# Minibinder design against a Paenibacillus BC1872 family protein

Target sequence: MTQTALTREQVLAMEPGQELDALVAQHVMGWHKGDPWGGAYWVDSDKCLRYEILVFKPSLHINIAWGVGEWFAETGIRGRYAKRLKEVILANKGECSTFDMVHASPADRCKAALLAVLDL

Starting binder sequence: GRYDIAFLDVTEEEARAISEAIREHLREAEGEDVEVEFRVFRDPAALRAHVRARLARRDGPINFYVPGNDVWGFPSERREAIVEIIRAVRARLR

The two are predicted to dock like this:
Amino acid sequence: MTQTALTREQVLAMEPGQELDALVAQHVMGWHKGDPWGGAYWVDSDKCLRYEILVFKPSLHINIAWGVGEWFAETGIRGRYAKRLKEVILANKGECSTFDMVHASPADRCKAALLAVLDL
Amino acid sequence: GRYDIAFLDVTEEEARAISEAIREHLREAEGEDVEVEFRVFRDPAALRAHVRARLARRDGPINFYVPGNDVWGFPSERREAIVEIIRAVRARLR
Repeated sequence: MTQTALTREQVLAMEPGQELDALVAQHVMGWHKGDPWGGAYWVDSDKCLRYEILVFKPSLHINIAWGVGEWFAETGIRGRYAKRLKEVILANKGECSTFDMVHASPADRCKAALLAVLDL
Repeated sequence: GRYDIAFLDVTEEEARAISEAIREHLREAEGEDVEVEFRVFRDPAALRAHVRARLARRDGPINFYVPGNDVWGFPSERREAIVEIIRAVRARLR
């Protein structure tokens, strides 16, 4: 990525898909791309393969998005994640009930995670 | 700890000797006995399938070595020593 900083507006405007998924992998999970033999993988800081890039789709699959959210459970910023999720839903729908929070889309959960980690 | 090292384009004799040397190094570095197993692959597609299956199980780091590459799946502080072990054993056996 040639941009050195994301803005809140940029995150909120993103569509579900590869770009959003990659930002989650990079900024939330702390992974980087690796290609040990012509494959494309998300790799952690210990050069451990975590996912094939084509399989890691948190913006499209609720079970993966749920797993991204679980990273916040033992952090000091889980409340920030919840607050950002409410803000994302409000931006999309104009309102946010408890039901909306519980049924938040994979993409909204990804955006909330990014905004929380980057403190945007 | 437990390690199951996948080798590409390395003979079984080399992989066994490397794995034994790595086991001893990790035992010293980690202060406890470690299990080190190995698998040898000659076909990159077979290695890729092995890796895919292990990722689907999500049961731990995938340790592997491809000639011309660094080692993968080992703690970063041990990687340089493991590369040197591989290099030395391969030089001795060739």

The target is a BC1872 family protein from an unclassified Paenibacillus, and the binder is a 94-residue minibinder. The site on the target includes loop residues Gly34 to Trp37 and Asp46 to Leu49, strand residues Tyr41, Val43, Arg50, Tyr51 and Glu52, and Val55 from a helix. It offers a mixture of aromatic, aliphatic and charged side chains.

Every structure and every effect on binding described here comes from computation, not from experiment. Each trial is compared with the working design, meaning the best design up to that point.

## Helix 2 at target Trp37 and Tyr41

Trial 1 makes the substitution R48V in binder helix 2, where Arg48 rests against target Trp37. In the prediction, it seems to hurt binding badly. The variant cannot be placed reliably on the target, so there are no new contacts to interpret. Valine is short and branches close to the backbone, which may cost both reach toward the indole ring and helix stability. Arg48 stays.

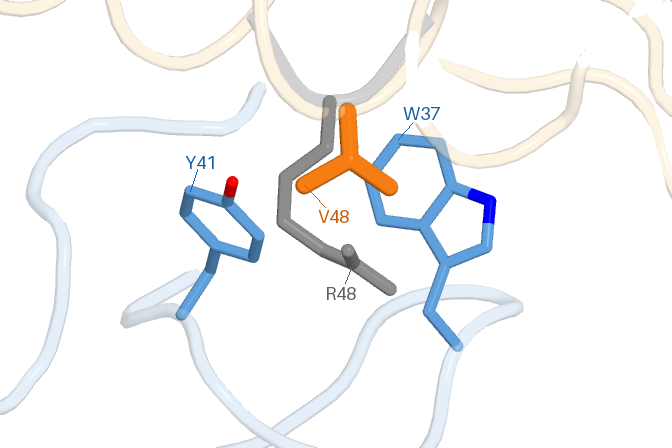
R48V beside target Trp37 and Tyr41, with the old side chain in gray, the new one in orange and target residues in blue. Only one of the repeated predictions is pictured each time, with dashes for its possible hydrogen bonds; the text counts only contacts that most of the models share.

Trial 2 replaces the same arginine next to target Trp37, this time with R48E. The substitution seems to enhance predicted affinity, and it enters the working design. Glu48 keeps the Trp37 contact and also lies against target Tyr41, with which it forms a hydrogen bond. Elsewhere, binder Trp72 gains contact with target Asp35. Glutamate probably suits this spot because its methylenes can meet the aromatic rings while its carboxylate accepts a bond from the tyrosine hydroxyl.

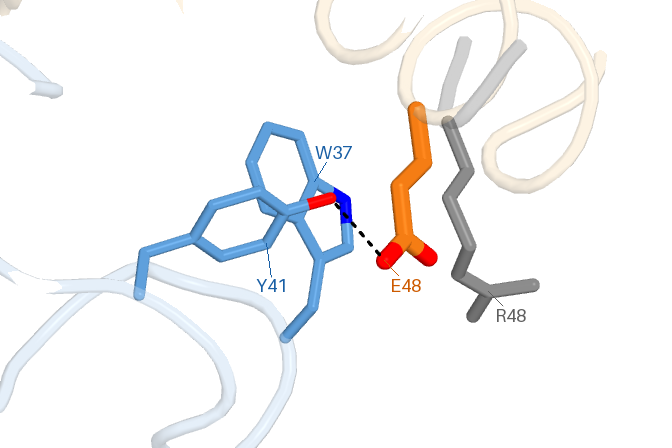
R48E with target Trp37 and Tyr41.

## Strand 4 and the target loops

Trial 3 tests D70M in binder strand 4, where Asp70 forms a salt bridge with target Lys47. If we introduce it, we can expect much looser binding, and the working design keeps Asp70. No dependable bound arrangement emerges. The lost charge pair is one possible cause, but the longer, nonpolar methionine may itself be hard to accommodate, and this trial cannot separate the two.

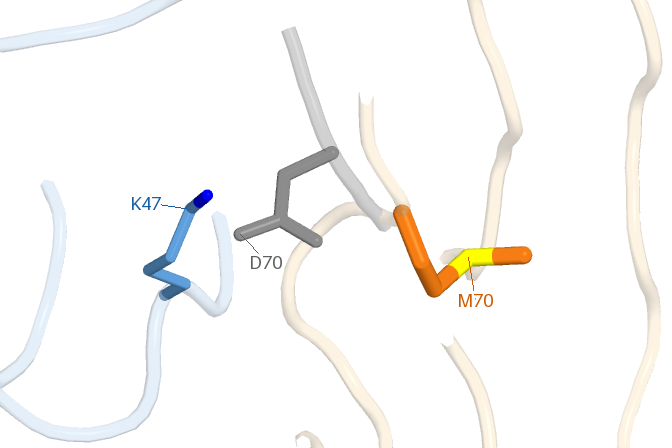
D70M with target Lys47, the variant overlaid on the earlier design's pose.

Trial 4 makes W72K on the same strand. Binder Trp72 spans both target loops, touching Asp35, Pro36, Lys47 and Leu49 as well as Val43. Applied to the working design, W72K strongly disfavors modelled binding and is dropped. The binder's position on the target becomes uncertain. A flexible lysine probably cannot replace the broad indole surface, and it would bring a positive charge near target Lys47.

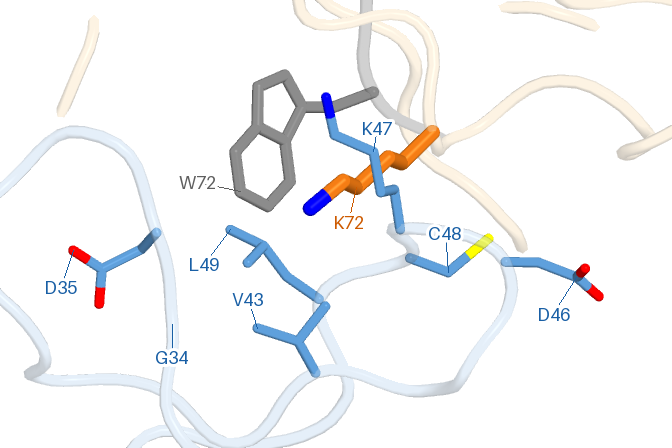
W72K overlaid on the earlier design's pose, with target residues including Asp35, Val43, Lys47 and Leu49.

## Helix 2 along target Arg50 to Glu52

Trial 5 introduces L55R in helix 2, where binder Leu55 sits against target Tyr41, Leu49, Arg50 and Tyr51. The computed binding call is a large loss, so Leu55 stays. The model settles on no trustworthy complex. Leucine appears to fill a largely nonpolar patch, where arginine would have to bury charge close to target Arg50.

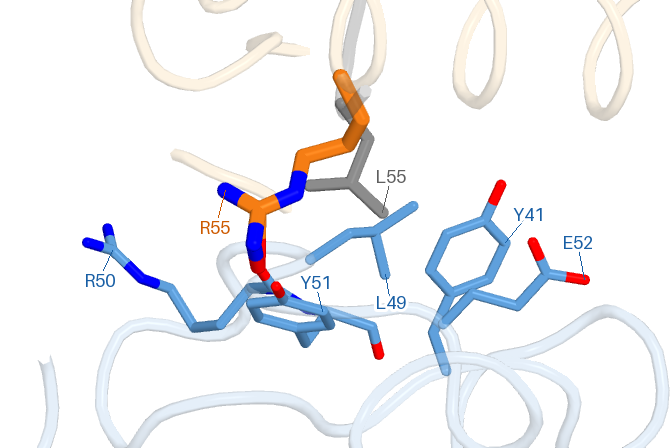
L55R with target Tyr41, Leu49, Arg50, Tyr51 and Glu52.

Trial 6 makes A56R at the next binder position, where alanine has no consistent contact with the target. Introducing it increases predicted affinity, and the working design now carries R48E and A56R. Arg56 forms a salt bridge with target Glu52. The likely explanation is that the long side chain reaches an acidic partner that alanine cannot, without giving up an existing contact.

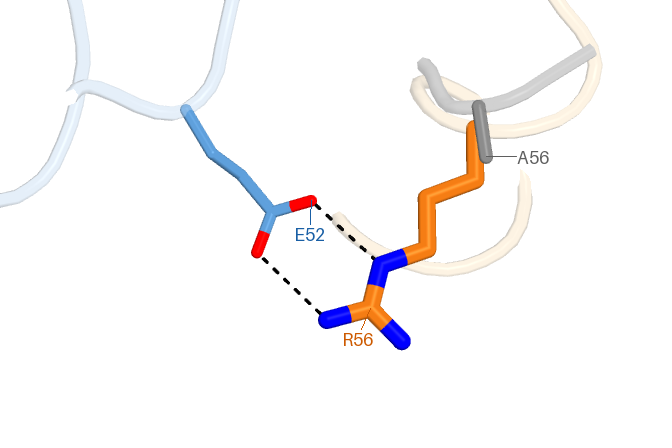
A56R with target Glu52.

## Helix 3 at target Asp46 and Lys47

Trial 7 tests R79Q in binder helix 3. Arg79 hydrogen-bonds to the backbone of target Asp46 and leans on target Lys47. The substitution seems to hurt predicted binding severely, and the working design is unchanged. Gln79 makes the same backbone hydrogen bond and the same Lys47 contact, so the contacts do not explain the loss.

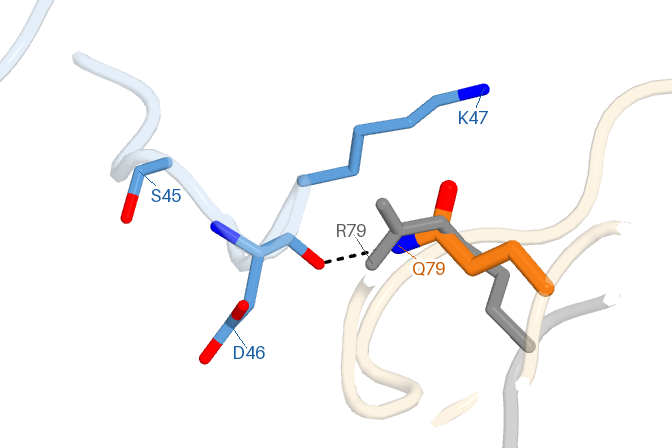
R79Q with target Ser45, Asp46 and Lys47.

## Across the face from target Trp37 to Lys47

Trial 8 combines V51A, R52Q, V71S and R79H. In binder helix 2, Val51 touches target Trp37 and Arg52 touches target Glu52. Binder Val71, in strand 4, only grazes target Lys47, while Arg79 engages that lysine and the Asp46 backbone. The set seems to diminish computed affinity sharply and is discarded. No reliable placement is found. Trimming the nonpolar cover on Trp37 may contribute, but no single substitution can be blamed.

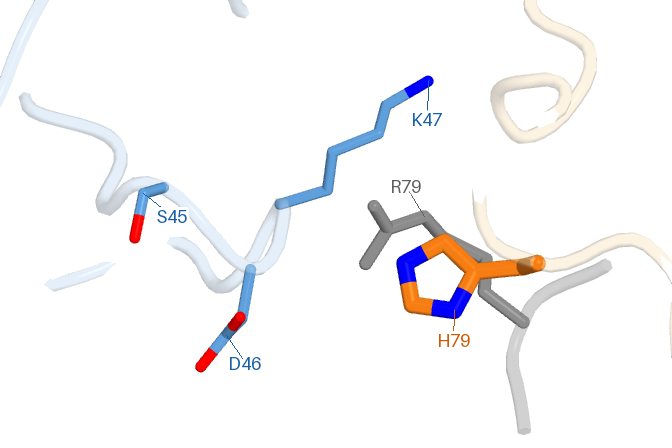
R79H with target Ser45, Asp46 and Lys47, the variant overlaid on the earlier design's pose.

Trial 9 combines E48Y, V51W, W72Y and F74R. Binder Glu48 and Val51 both meet target Trp37, with Glu48 also bonded to Tyr41. Binder Trp72 spans the target loops, and loop residue Phe74 brushes target Asp46 and Cys48. If we introduce all four, the prediction is far looser binding, so none is kept. The bound geometry is unresolved. Larger rings could crowd Trp37 while a smaller ring at position 72 covers less surface, though these effects are not isolated.

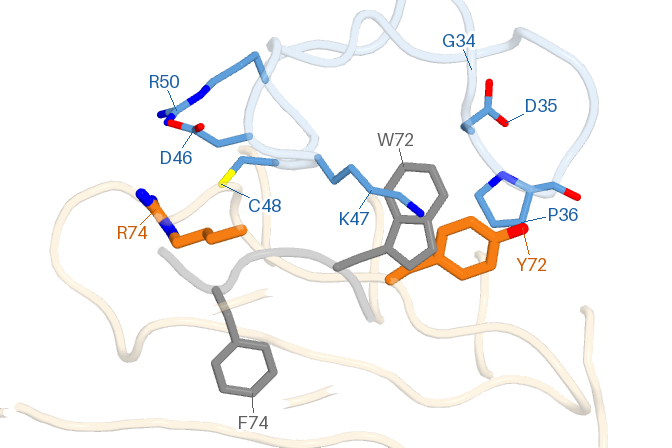
W72Y and F74R overlaid on the earlier design's pose, with target residues including Asp35, Pro36, Asp46, Lys47 and Cys48.

Trial 10 makes D70G, removing the strand 4 side chain that lies against target Lys47 and pairs with its charge. Applied to the working design, it is roughly binding-neutral in the model, and Asp70 stays. Gly70 has only slight contact with Lys47, while binder Asn69 gains contact with target Pro36. The salt bridge therefore looks dispensable, or at least replaceable. This suggests that the loss with D70M owes more to methionine itself than to the missing charge.

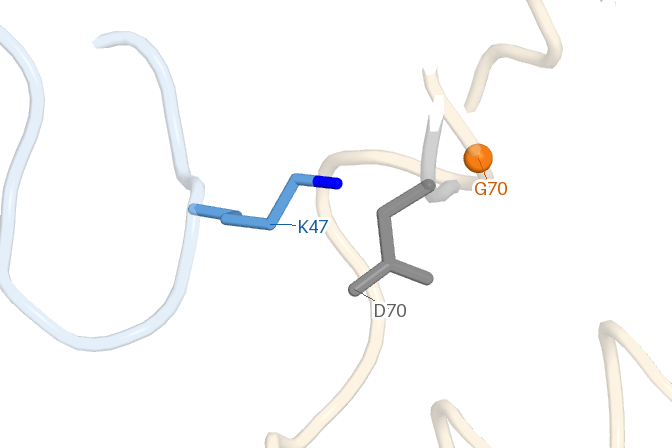
D70G with target Lys47.

Trial 11 tests E48A, shortening the binder glutamate that touches target Trp37 and hydrogen-bonds to Tyr41. The predicted binding call is a large loss, and Glu48 stays. Ala48 hardly reaches either ring, and other contacts shift. Binder Val51 picks up target Tyr41, binder Tyr65 picks up Trp37, and binder Arg52 takes over the Glu52 salt bridge from Arg56. Meanwhile, binder Arg58 and Phe64 no longer rest against target Tyr51 and Pro36, respectively. The new contacts apparently do not make up for the reach and hydrogen bond of glutamate.

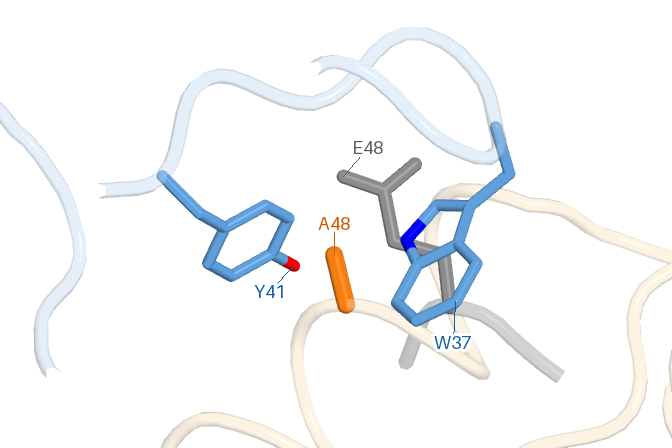
E48A with target Trp37 and Tyr41.

Trial 12 combines R52M, I62V, F64L and R79Y. Binder Arg52 touches target Glu52, and loop residue Ile62 skims target Leu49. Binder Phe64, in strand 3, lies against target Pro36, Trp37 and Leu49, while Arg79 meets target Asp46 and Lys47. Introducing the set greatly decreases expected affinity, and it is not adopted. The complex cannot be modelled with confidence. Losing the Phe64 ring from a nonpolar cluster is a plausible cause, but any of the four may contribute.

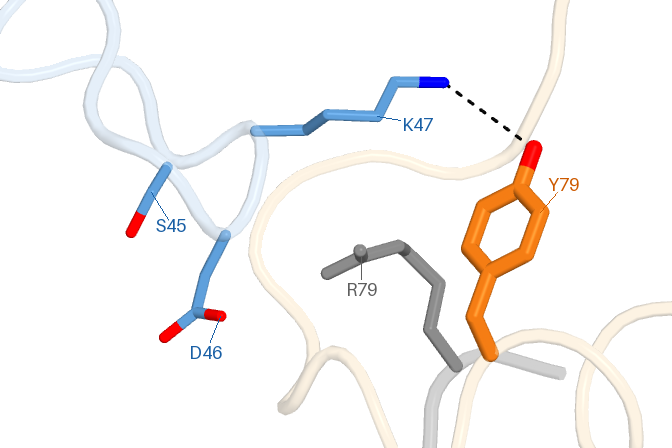
R79Y with target Ser45, Asp46 and Lys47.

## The binder helices and their neighboring residues

Trial 13 makes L55K, replacing the helix 2 leucine that, in the working design, contacts target Tyr41, Arg50 and Tyr51. It seems to hurt modelled binding badly, so Leu55 stays. As with arginine, no convincing bound position results. Both replacements are long and positive, which supports the inference that this patch tolerates such side chains poorly.

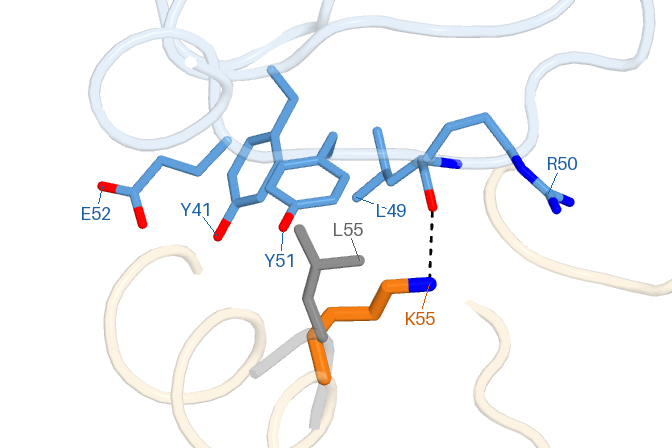
L55K with target Tyr41, Leu49, Arg50, Tyr51 and Glu52.

Trial 14 tests R79A, truncating the helix 3 arginine that reaches the target's Asp46 backbone and Lys47. It seems to diminish predicted affinity and is not kept. Ala79 has no lasting contact with the target, and binder Ser76 no longer rests against Asp46. Those losses may account for the decline. However, glutamine retains the arginine's contacts in trial 7 and fares worse still, so contacts alone do not explain this position.

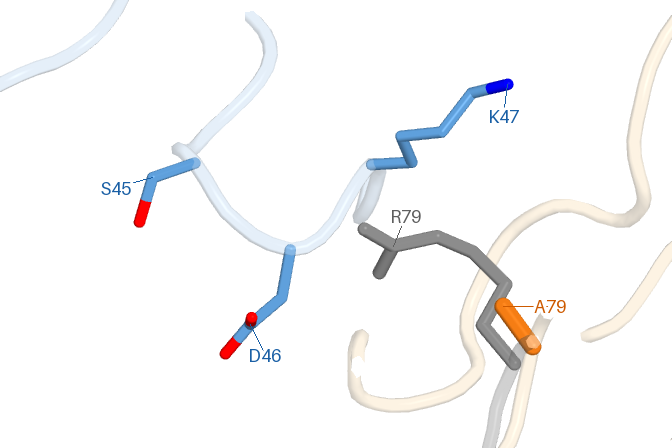
R79A with target Ser45, Asp46 and Lys47.

Trial 15 makes E48R, putting the starting residue in place of the glutamate that engages target Trp37 and Tyr41. If we introduce it, we can expect much looser binding, and Glu48 stays. Arg48 touches Trp37 and hydrogen-bonds to its backbone, but does not engage Tyr41. Elsewhere, binder Arg52 gains a salt bridge with target Glu52, binder Arg79 comes near the like charge of target Lys47, and binder Ser76 loses its packing against target Asp46. Together with trials 2 and 11, this points to Tyr41 as the likely source of glutamate's advantage.

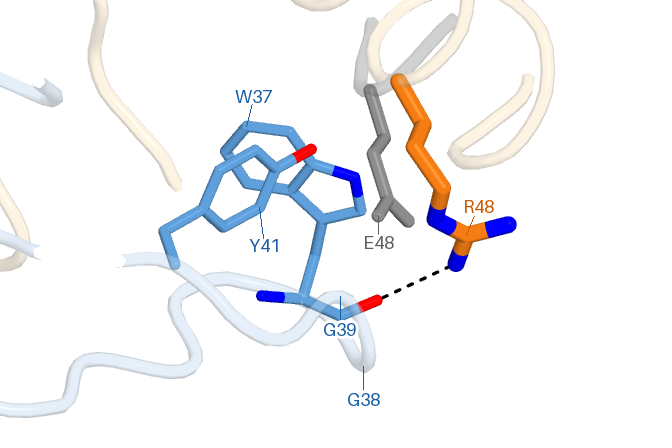
E48R with target Trp37, Gly38, Gly39 and Tyr41.

Trial 16 combines P44F, E48Q, L55H and F74L. In binder helix 2, Pro44 lightly touches target Trp37, Glu48 engages Trp37 and Tyr41, and Leu55 meets Tyr41, Arg50 and Tyr51. Binder Phe74 sits at the fringe of target Asp46 and Cys48. Applied to the working design, the set strongly disfavors computed binding and is dropped. The variant has no well-defined position on the target. Changing both Glu48 and Leu55 is a reasonable suspect, given their sensitivity, but none of these substitutions is tested alone.

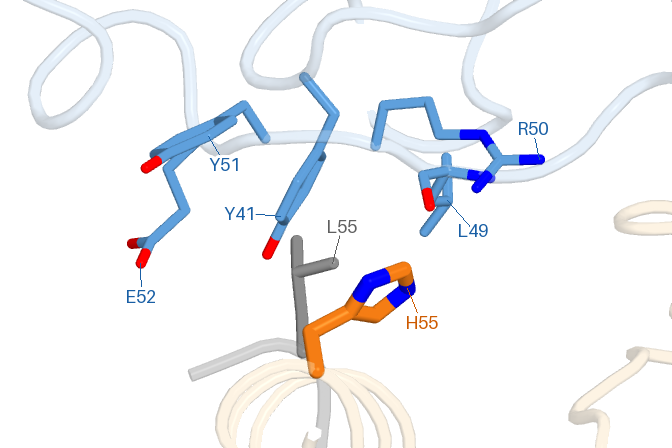
L55H overlaid on the earlier design's pose, with target Tyr41, Leu49, Arg50, Tyr51 and Glu52.

Trial 17 combines I62V, N69E, D70G and R79Q. Binder Ile62 and strand 4 residue Asn69 make glancing contact with target Leu49 and Pro36, respectively. Binder Asp70 forms its salt bridge with target Lys47, and Arg79 meets that lysine and the Asp46 backbone. The predicted binding call is a gain, and all four substitutions enter the working design.

Val62 has no persistent target contact, Gly70 only grazes Lys47, and Gln79 preserves the arginine's contacts. Glu69 rests against Pro36, and the backbones of binder Glu69 and Val71 now hydrogen-bond to Lys47. One reading is that strand 4 adjusts to hold the lysine with backbone groups in place of a salt bridge. Since D70G alone is about neutral and R79Q alone is strongly unfavorable, the gain appears to depend on context, and no single substitution earns the credit.

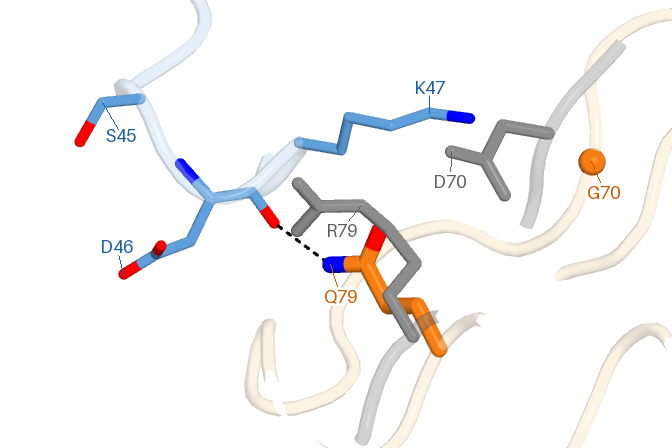
R79Q and D70G with target Ser45, Asp46 and Lys47.

## The whole interface

The best design overall carries R48E, A56R, I62V, N69E, D70G and R79Q. Its predicted binding is far better than that of the starting design, and its interface is modelled with confidence.

Final binder sequence: GRYDIAFLDVTEEEARAISEAIREHLREAEGEDVEVEFRVFRDPAALEAHVRARLRRRDGPVNFYVPGEGVWGFPSERQEAIVEIIRAVRARLR

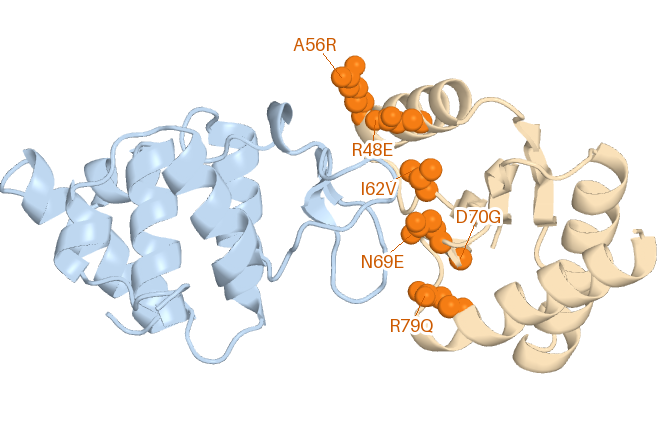
The whole final complex, with the target in pale blue, the binder in pale orange and side chains that differ from the start as orange spheres.

The predictions favor a binder that covers the target's nonpolar surface with hydrophobic side chains. Binder Leu47, Val51 and Phe64 gather around target Trp37, although none is tested on its own. The evidence is more direct for leucine at binder position 55, against target Tyr41 and Leu49 to Tyr51, and for the broad ring of Trp72 across the two target loops.

Around that core, the predictions favor polar side chains long enough to reach a specific partner: glutamate at binder position 48 for target Tyr41, and arginine at 56 for target Glu52. Target Lys47 is held through the backbones of binder residues 69, 71 and 73, with no apparent need for a salt bridge from position 70. Binder Ser76 and Gln79 hydrogen-bond to target Asp46, but glutamine at 79 is supported only alongside I62V, N69E and D70G.

The predictions argue against positive charge at binder positions 55 and 72, against valine, alanine or arginine at 48, and against methionine at 70 or alanine at 79. They also disfavor every tested combination that alters Val51, Leu55, Phe64 or Trp72.